The binder covered a surface of Moraxella YopX made up of strands, short helical stretches and loops, where aromatic and aliphatic side chains lay among charged ones. All structures and binding effects described here were computed, not measured in a laboratory.

Target sequence: MNAISVYYDGWQMDCCGEPFKIGDMVQWDCVKSNNDFLVQADYHYEAHDDADLVIAGKVIEIYGINCQYEKRDNGVLYPISYHKTSIPQAKEFMSDEVAESGFLVVLNDVAIK

Starting nanobody: QVQLQESGGGLVQAGGSLRLSCAASGSLRSAYYVGWYRQAPGKEREFVAGIINYRLTDYADSVKGRFTISRDNAKNTVYLQMNSLKPEDTAVYYCAVRRQSGLAVDFGDKEGIDYWGQGTQVTVSS

Predicted structure:
Amino acid sequence: MNAISVYYDGWQMDCCGEPFKIGDMVQWDCVKSNNDFLVQADYHYEAHDDADLVIAGKVIEIYGINCQYEKRDNGVLYPISYHKTSIPQAKEFMSDEVAESGFLVVLNDVAIK
Amino acid sequence: QVQLQESGGGLVQAGGSLRLSCAASGSLRSAYYVGWYRQAPGKEREFVAGIINYRLTDYADSVKGRFTISRDNAKNTVYLQMNSLKPEDTAVYYCAVRRQSGLAVDFGDKEGIDYWGQGTQVTVSS
């Protein structure tokens, strides 16, 4: 069992992404996640900058992600929590109530190149 | 690459209204954070209004209650409705976009902006 998680930012789907659904085989250019992102994932999908690696795998779970923000005393808006919604498919222009920020995707049968 | 084009500026009398538009080419999407900034002659570019997703808006104190930011994803466009205009609102207005969602948003941090528009002049006569 070598399931991994990938965060797929919504703007990348809306721009240029191919829709995918549970059961699909995908092959994605990705970067390793950093600790600054509120939504925890092993990797982030990256189609526009240099990628660290290529991940191939089977989609077994898809979650739409919405973040909640709080304006703090310094005037900065911080993401303080997120809501995830299990969905069968990710595609461009998903409802703001479902996948405003992006998608958290779980892959199985993973090959990393 | 995203290119931003502002429109809707012009000359208006004090108390009047204008609606600015910011149209994006390329990949502007619902996940973008969009802001309006303005720069008067001899002044630093300052935050005016911003929108995160379709609901979370913020405004500079000087425009709160008079200006409204809104977003139309079908047209890939963001608007700034400016009512009750004052001579001190005279400036070049710039549209600005950040792509990354899920991070802290500080519209005052101009270095966090991914793309700027060319600007549109708004002139409010007394």

Residues are numbered sequentially along each chain, without an antibody numbering scheme. Every replacement was made in the binder, and the parent was the best design so far.

## Step 1: Y32→N + G102→L

With Y32→N + G102→L in place, the target was predicted to be engaged better than by the starting design. In CDR1, position 32 exchanged packing on target W11 for a hydrogen bond to Y69. In CDR3, leucine kept glycine's backbone hydrogen bond to Y69 and added contacts with target Y7, F37, V39, C67 and S101. Filling this largely hydrophobic patch plausibly helped, although neither replacement was tested alone. The variant became the parent.

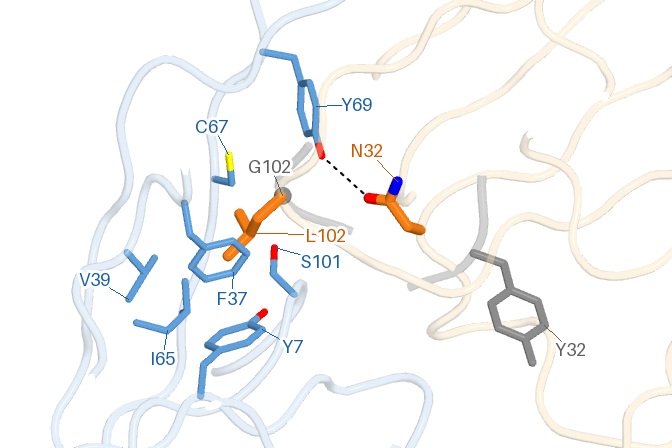
G102→L and Y32→N (old side chains gray, new ones orange) are shown with target residues in blue, including Y7, F37, C67 and Y69. Only one of the repeated predictions is pictured each time, with dashes for its possible hydrogen bonds; the description keeps to bonds found in a majority of the models.

## Step 2: L103→R + D106→E

The effect of L103→R + D106→E on predicted binding was a reduction, and the parent stayed. These CDR3 positions kept their contacts: 103 only grazed target Y69, L77 and P79, while 106 rested on V76. Binder S101, however, lost hydrogen bonds to target Y7 and D9, suggesting an indirect disturbance of the loop.

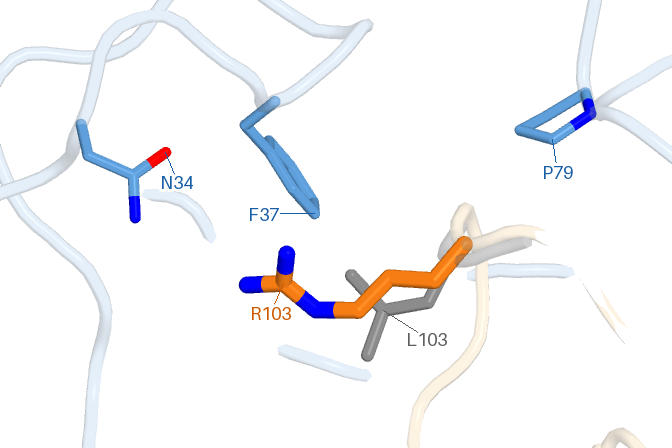
L103→R is shown with target N34, F37 and P79.

## Step 3: S27→V

The S27→V variant and the parent were predicted to bind about equally. This CDR1 position moved from target D14 and F93 to C15 and H48. Binder K75 gained a salt bridge to target D14, and binder N32 a hydrogen bond to D9, but the rearrangement brought no clear advantage and was not kept.

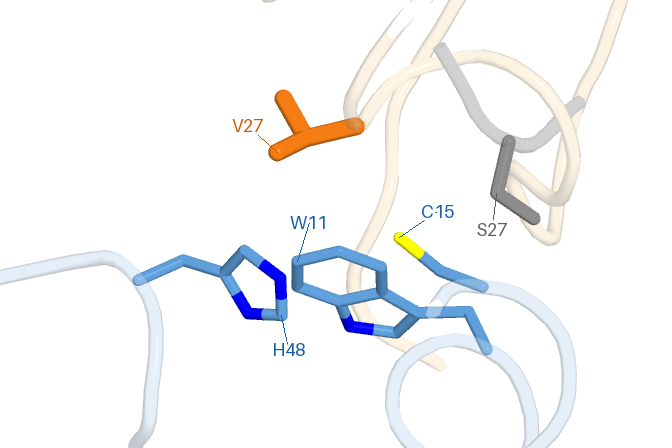
S27→V is shown with target W11, C15 and H48, the old binder laid onto the new pose.

## Step 4: D58→Q + S101→P

Against the target, the D58→Q + S101→P form was predicted to perform far worse than the parent and was discarded. It could not be placed reliably, so its contacts were unknown. In the parent, CDR2 residue D58 formed a salt bridge with target K71, and binder S101 hydrogen-bonded to Y7 and D9. Glutamine lacks the charge and proline lacks hydrogen-bond donors, so either could have been responsible.

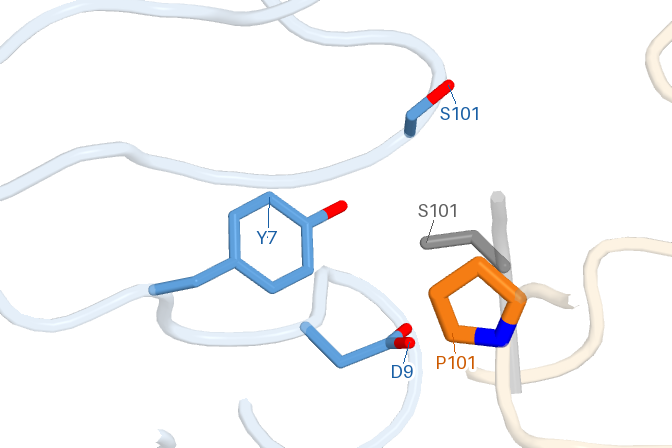
S101→P is shown with target Y7, D9 and S101, the variant laid onto the parent's pose.

## Step 5: N53→Y

With N53→Y in CDR2, the target was engaged about as well as by the parent in the predictions. Tyrosine kept asparagine's contact with target E100, reached Y69 and hydrogen-bonded to target S101. Meanwhile, binder S27 left target D14 and F93. Gains and losses may have balanced, and the parent was retained.

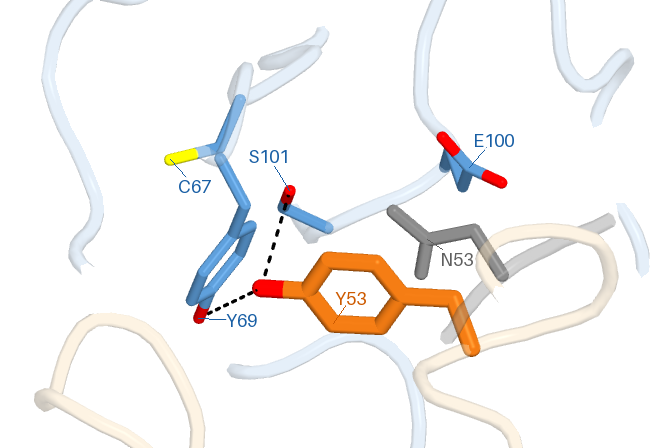
N53→Y is shown with target C67, Y69, E100 and S101.

## Step 6: L103→G + A104→P

The computed effect of L103→G + A104→P was a large improvement. Position 103 still made only glancing contact, and proline lay against target Y78 as alanine had. The pose shifted, however: binder L102 gained a backbone hydrogen bond to target D9, while binder S30 reached C15 and D58 reached L77. Glycine permits unusual backbone angles and proline restricts them, so together they may have favored a better-fitting CDR3 turn. This variant became the parent.

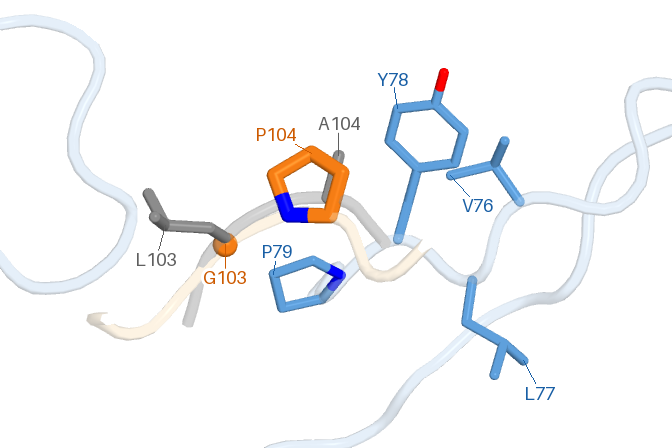
A104→P and L103→G are shown with target V76, L77, Y78 and P79.

## Step 7: Y54→G

The Y54→G variant was predicted to bind more tightly than the parent and replaced it. The CDR2 tyrosine had pressed against target D96, whereas glycine scarcely reached D96 or E100. Binder V105 gained packing on target L77. Removing a bulky ring beside acidic residues may have let the binder settle more comfortably.

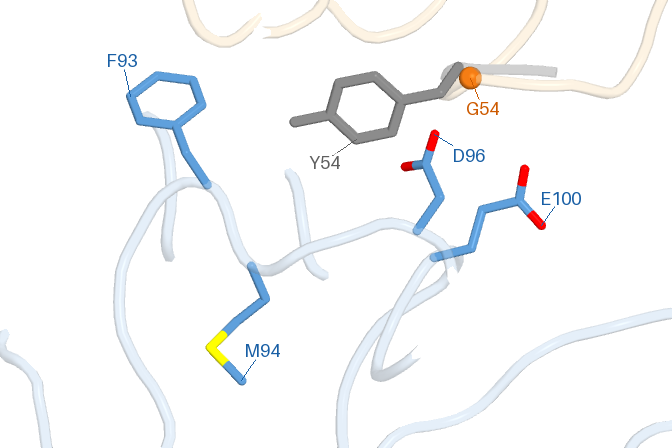
Y54→G is shown with target F93, M94, D96 and E100.

## Step 8: G54→F + R55→I

The G54→F + R55→I form performed worse than the parent in the calculations and was dropped. Phenylalanine put a ring back at position 54, now against target S95. Isoleucine still touched target E100 but lacked arginine's salt bridge and backbone hydrogen bond to it. Both the added bulk and the lost charge were plausible causes.

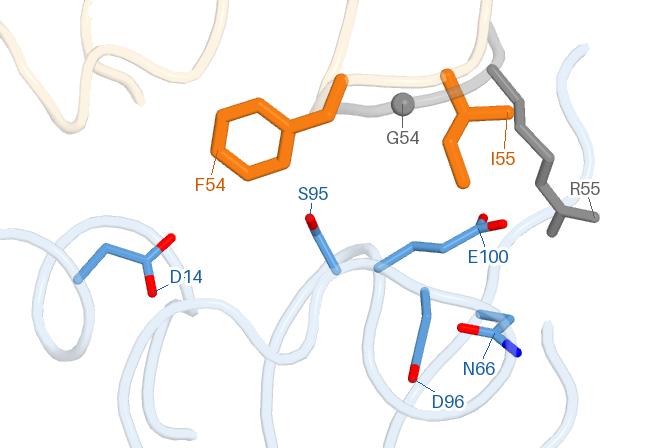
R55→I and G54→F are shown with target S95, D96 and E100.

## Step 9: S101→N + D106→Y

With S101→N + D106→Y, predicted engagement was far poorer, so the parent stayed. Binder S101 had hydrogen-bonded to target D9 and W11, while asparagine merely brushed F37. Tyrosine at 106 kept the contact with target V76. The pose shifted, and new salt bridges from binder R29 to target D14 and D96 evidently did not compensate. Serine's small hydroxyl side chain may have fitted where an amide could not.

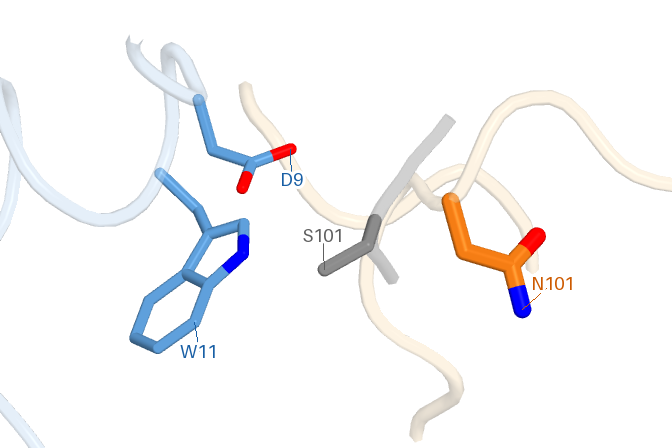
S101→N is shown with target D9 and W11.

## Step 10: L56→K + F107→M

The effect of L56→K + F107→M on modelled binding was a large reduction, and the pair was rejected. In CDR2, L56 had packed against target Y69 and L77, which lysine hardly touched. Methionine kept the CDR3 phenylalanine's contact with L77, but the pose moved. A charged side chain probably suited this hydrophobic patch poorly, particularly near target K71.

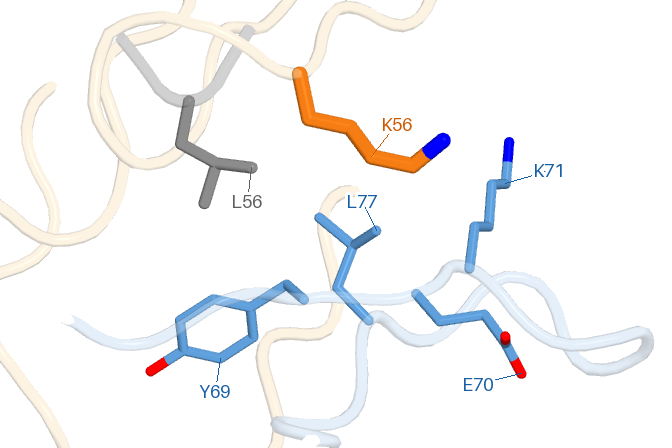
L56→K is shown with target Y69, E70, K71 and L77.

## Step 11: P104→R

The P104→R variant was expected to bind far more weakly than the parent and was set aside. Arginine kept the contact with target Y78 and also reached V76, while binder R55 lost its backbone hydrogen bond to target E100. Proline's control of the backbone may have mattered more than extra contact.

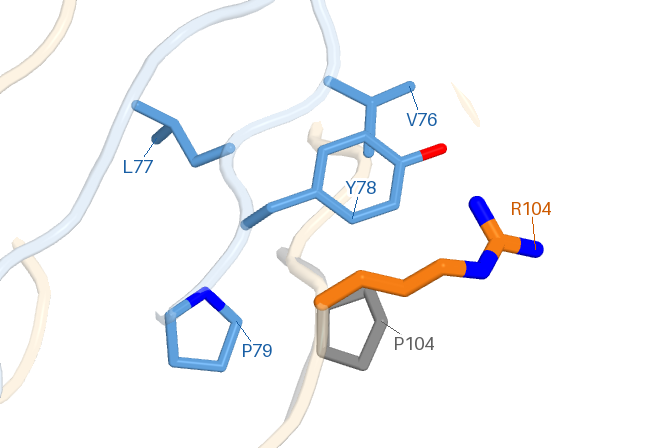
P104→R is shown with target V76, L77, Y78 and P79.

## Step 12: L56→M + F107→Y

The L56→M + F107→Y form was predicted to perform far worse than the parent, which stayed. Methionine retained target Y69 and L77 and added E70, and tyrosine retained L77. Yet the pose shifted, and binder S30 and R99 both left target C15. The preserved local contacts did not explain the loss, though exact side-chain shape may have mattered.

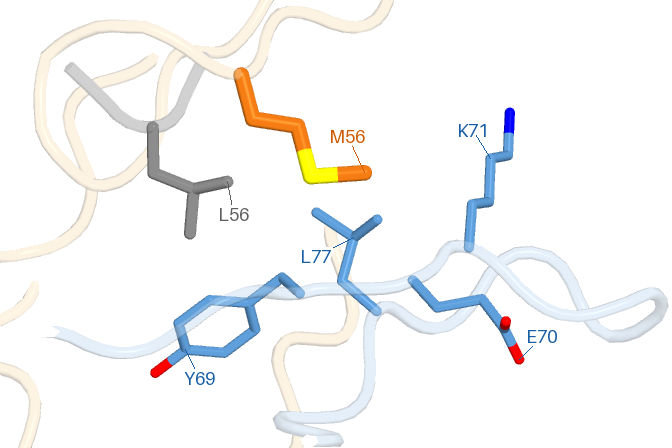
L56→M is shown with target Y69, E70, K71 and L77.

## Step 13: R99→L

With R99→L, the target was predicted to be engaged far less well, and the replacement was dropped. The CDR3 arginine had lain against target W11 and C15, but leucine held no stable contact. Binder S30 also lost C15, and V105 its packing on target L77. Arginine's length and its ability to lie along an aromatic ring probably suited this site.

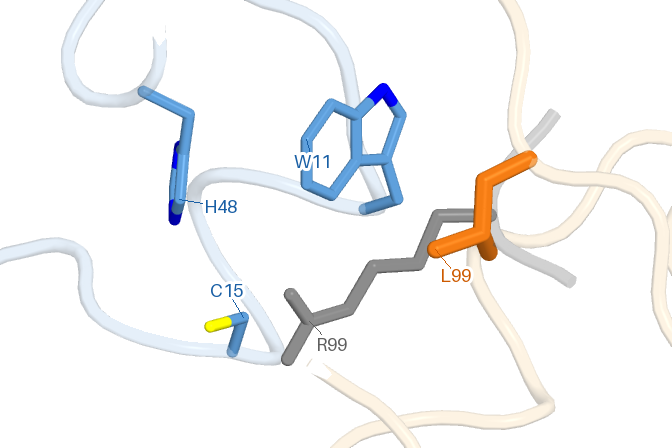
R99→L is shown with target W11, C15 and H48.

## Step 14: P104→Y

The predicted effect of P104→Y was a large reduction, leaving the parent unchanged. Like arginine, tyrosine touched target V76 as well as Y78. Binder L102 lost target P79, R99 lost C15, and R55 lost its backbone hydrogen bond to E100. This again suggested that proline helped to position the loop.

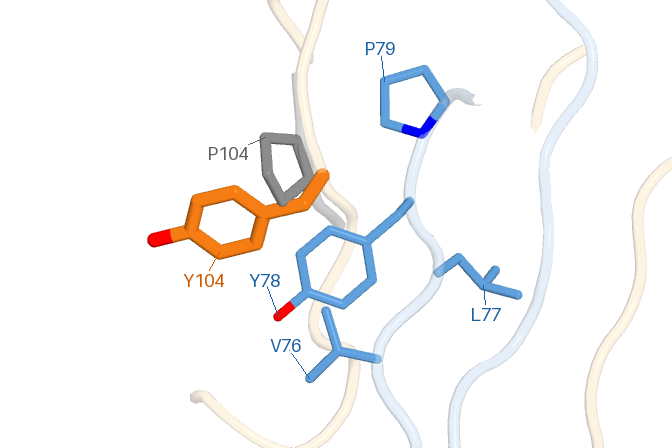
P104→Y is shown with target V76, L77, Y78 and P79.

## Step 15: P104→Y + V105→T

The P104→Y + V105→T variant was computed to bind far more weakly than the parent and was not kept. No trustworthy pose emerged. In the parent, V105 packed on target L77, and their backbones were hydrogen-bonded. Threonine would make that contact more polar, but P104→Y alone had already caused a large loss, so threonine's share was uncertain.

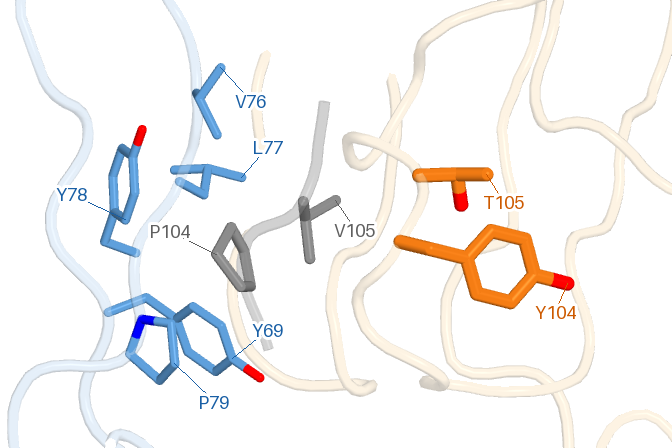
P104→Y and V105→T are shown with target Y69, V76, L77, Y78 and P79, the variant laid onto the parent's pose.

## Step 16: N32→L + D58→Q

The N32→L + D58→Q form was predicted to perform far worse than the parent and was discarded. Binder N32 had only skimmed target W11, whereas leucine packed on Y69. Glutamine at 58 still touched target K71 but lost the salt bridge and the contact with L77. Both variants containing D58→Q fared poorly, which suggested that the charge mattered, although it was never changed alone.

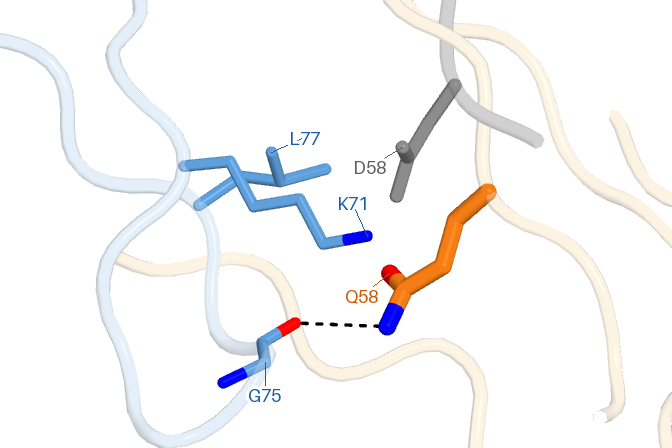
D58→Q is shown with target K71, G75 and L77.

## What the target favored

The best design came from step 7 and carried Y32→N, Y54→G, G102→L, L103→G and A104→P. Its predicted binding was far better than that of the start, with a confidently modelled interface.

Final nanobody: QVQLQESGGGLVQAGGSLRLSCAASGSLRSANYVGWYRQAPGKEREFVAGIINGRLTDYADSVKGRFTISRDNAKNTVYLQMNSLKPEDTAVYYCAVRRQSLGPVDFGDKEGIDYWGQGTQVTVSS

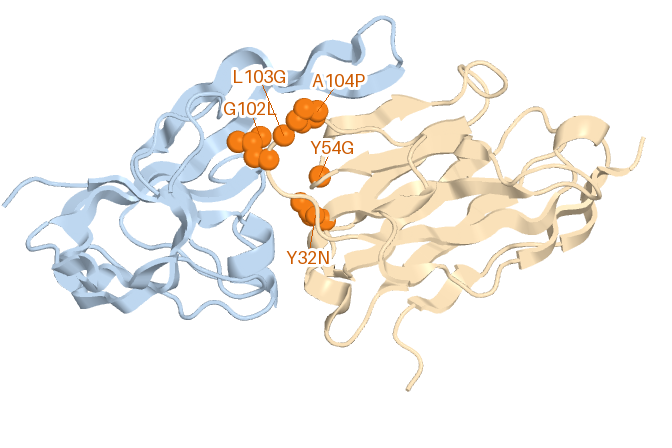
The final complex is shown with the target pale blue, the binder pale orange and side chains that differ from the start as orange spheres.

The predictions favored hydrophobic side chains along the target's strands: binder L102 against Y7, F37, C67 and P79, and binder L56, V105 and F107 around L77. In CDR3, they favored glycine and proline at 103 and 104, a small hydrogen-bonding serine at 101 facing target D9 and W11, and a long arginine at 99 against W11 and C15. In CDR2, the favored design had glycine at 54 and complementary charges, with binder R55 meeting target E100 and binder D58 meeting K71.

The predictions argued most directly against a ring at binder position 54, leucine at 99 and large side chains at 104. Paired replacements also cautioned against removing either salt bridge or altering binder positions 56, 101 and 107. Extra contacts alone were a poor guide to predicted binding.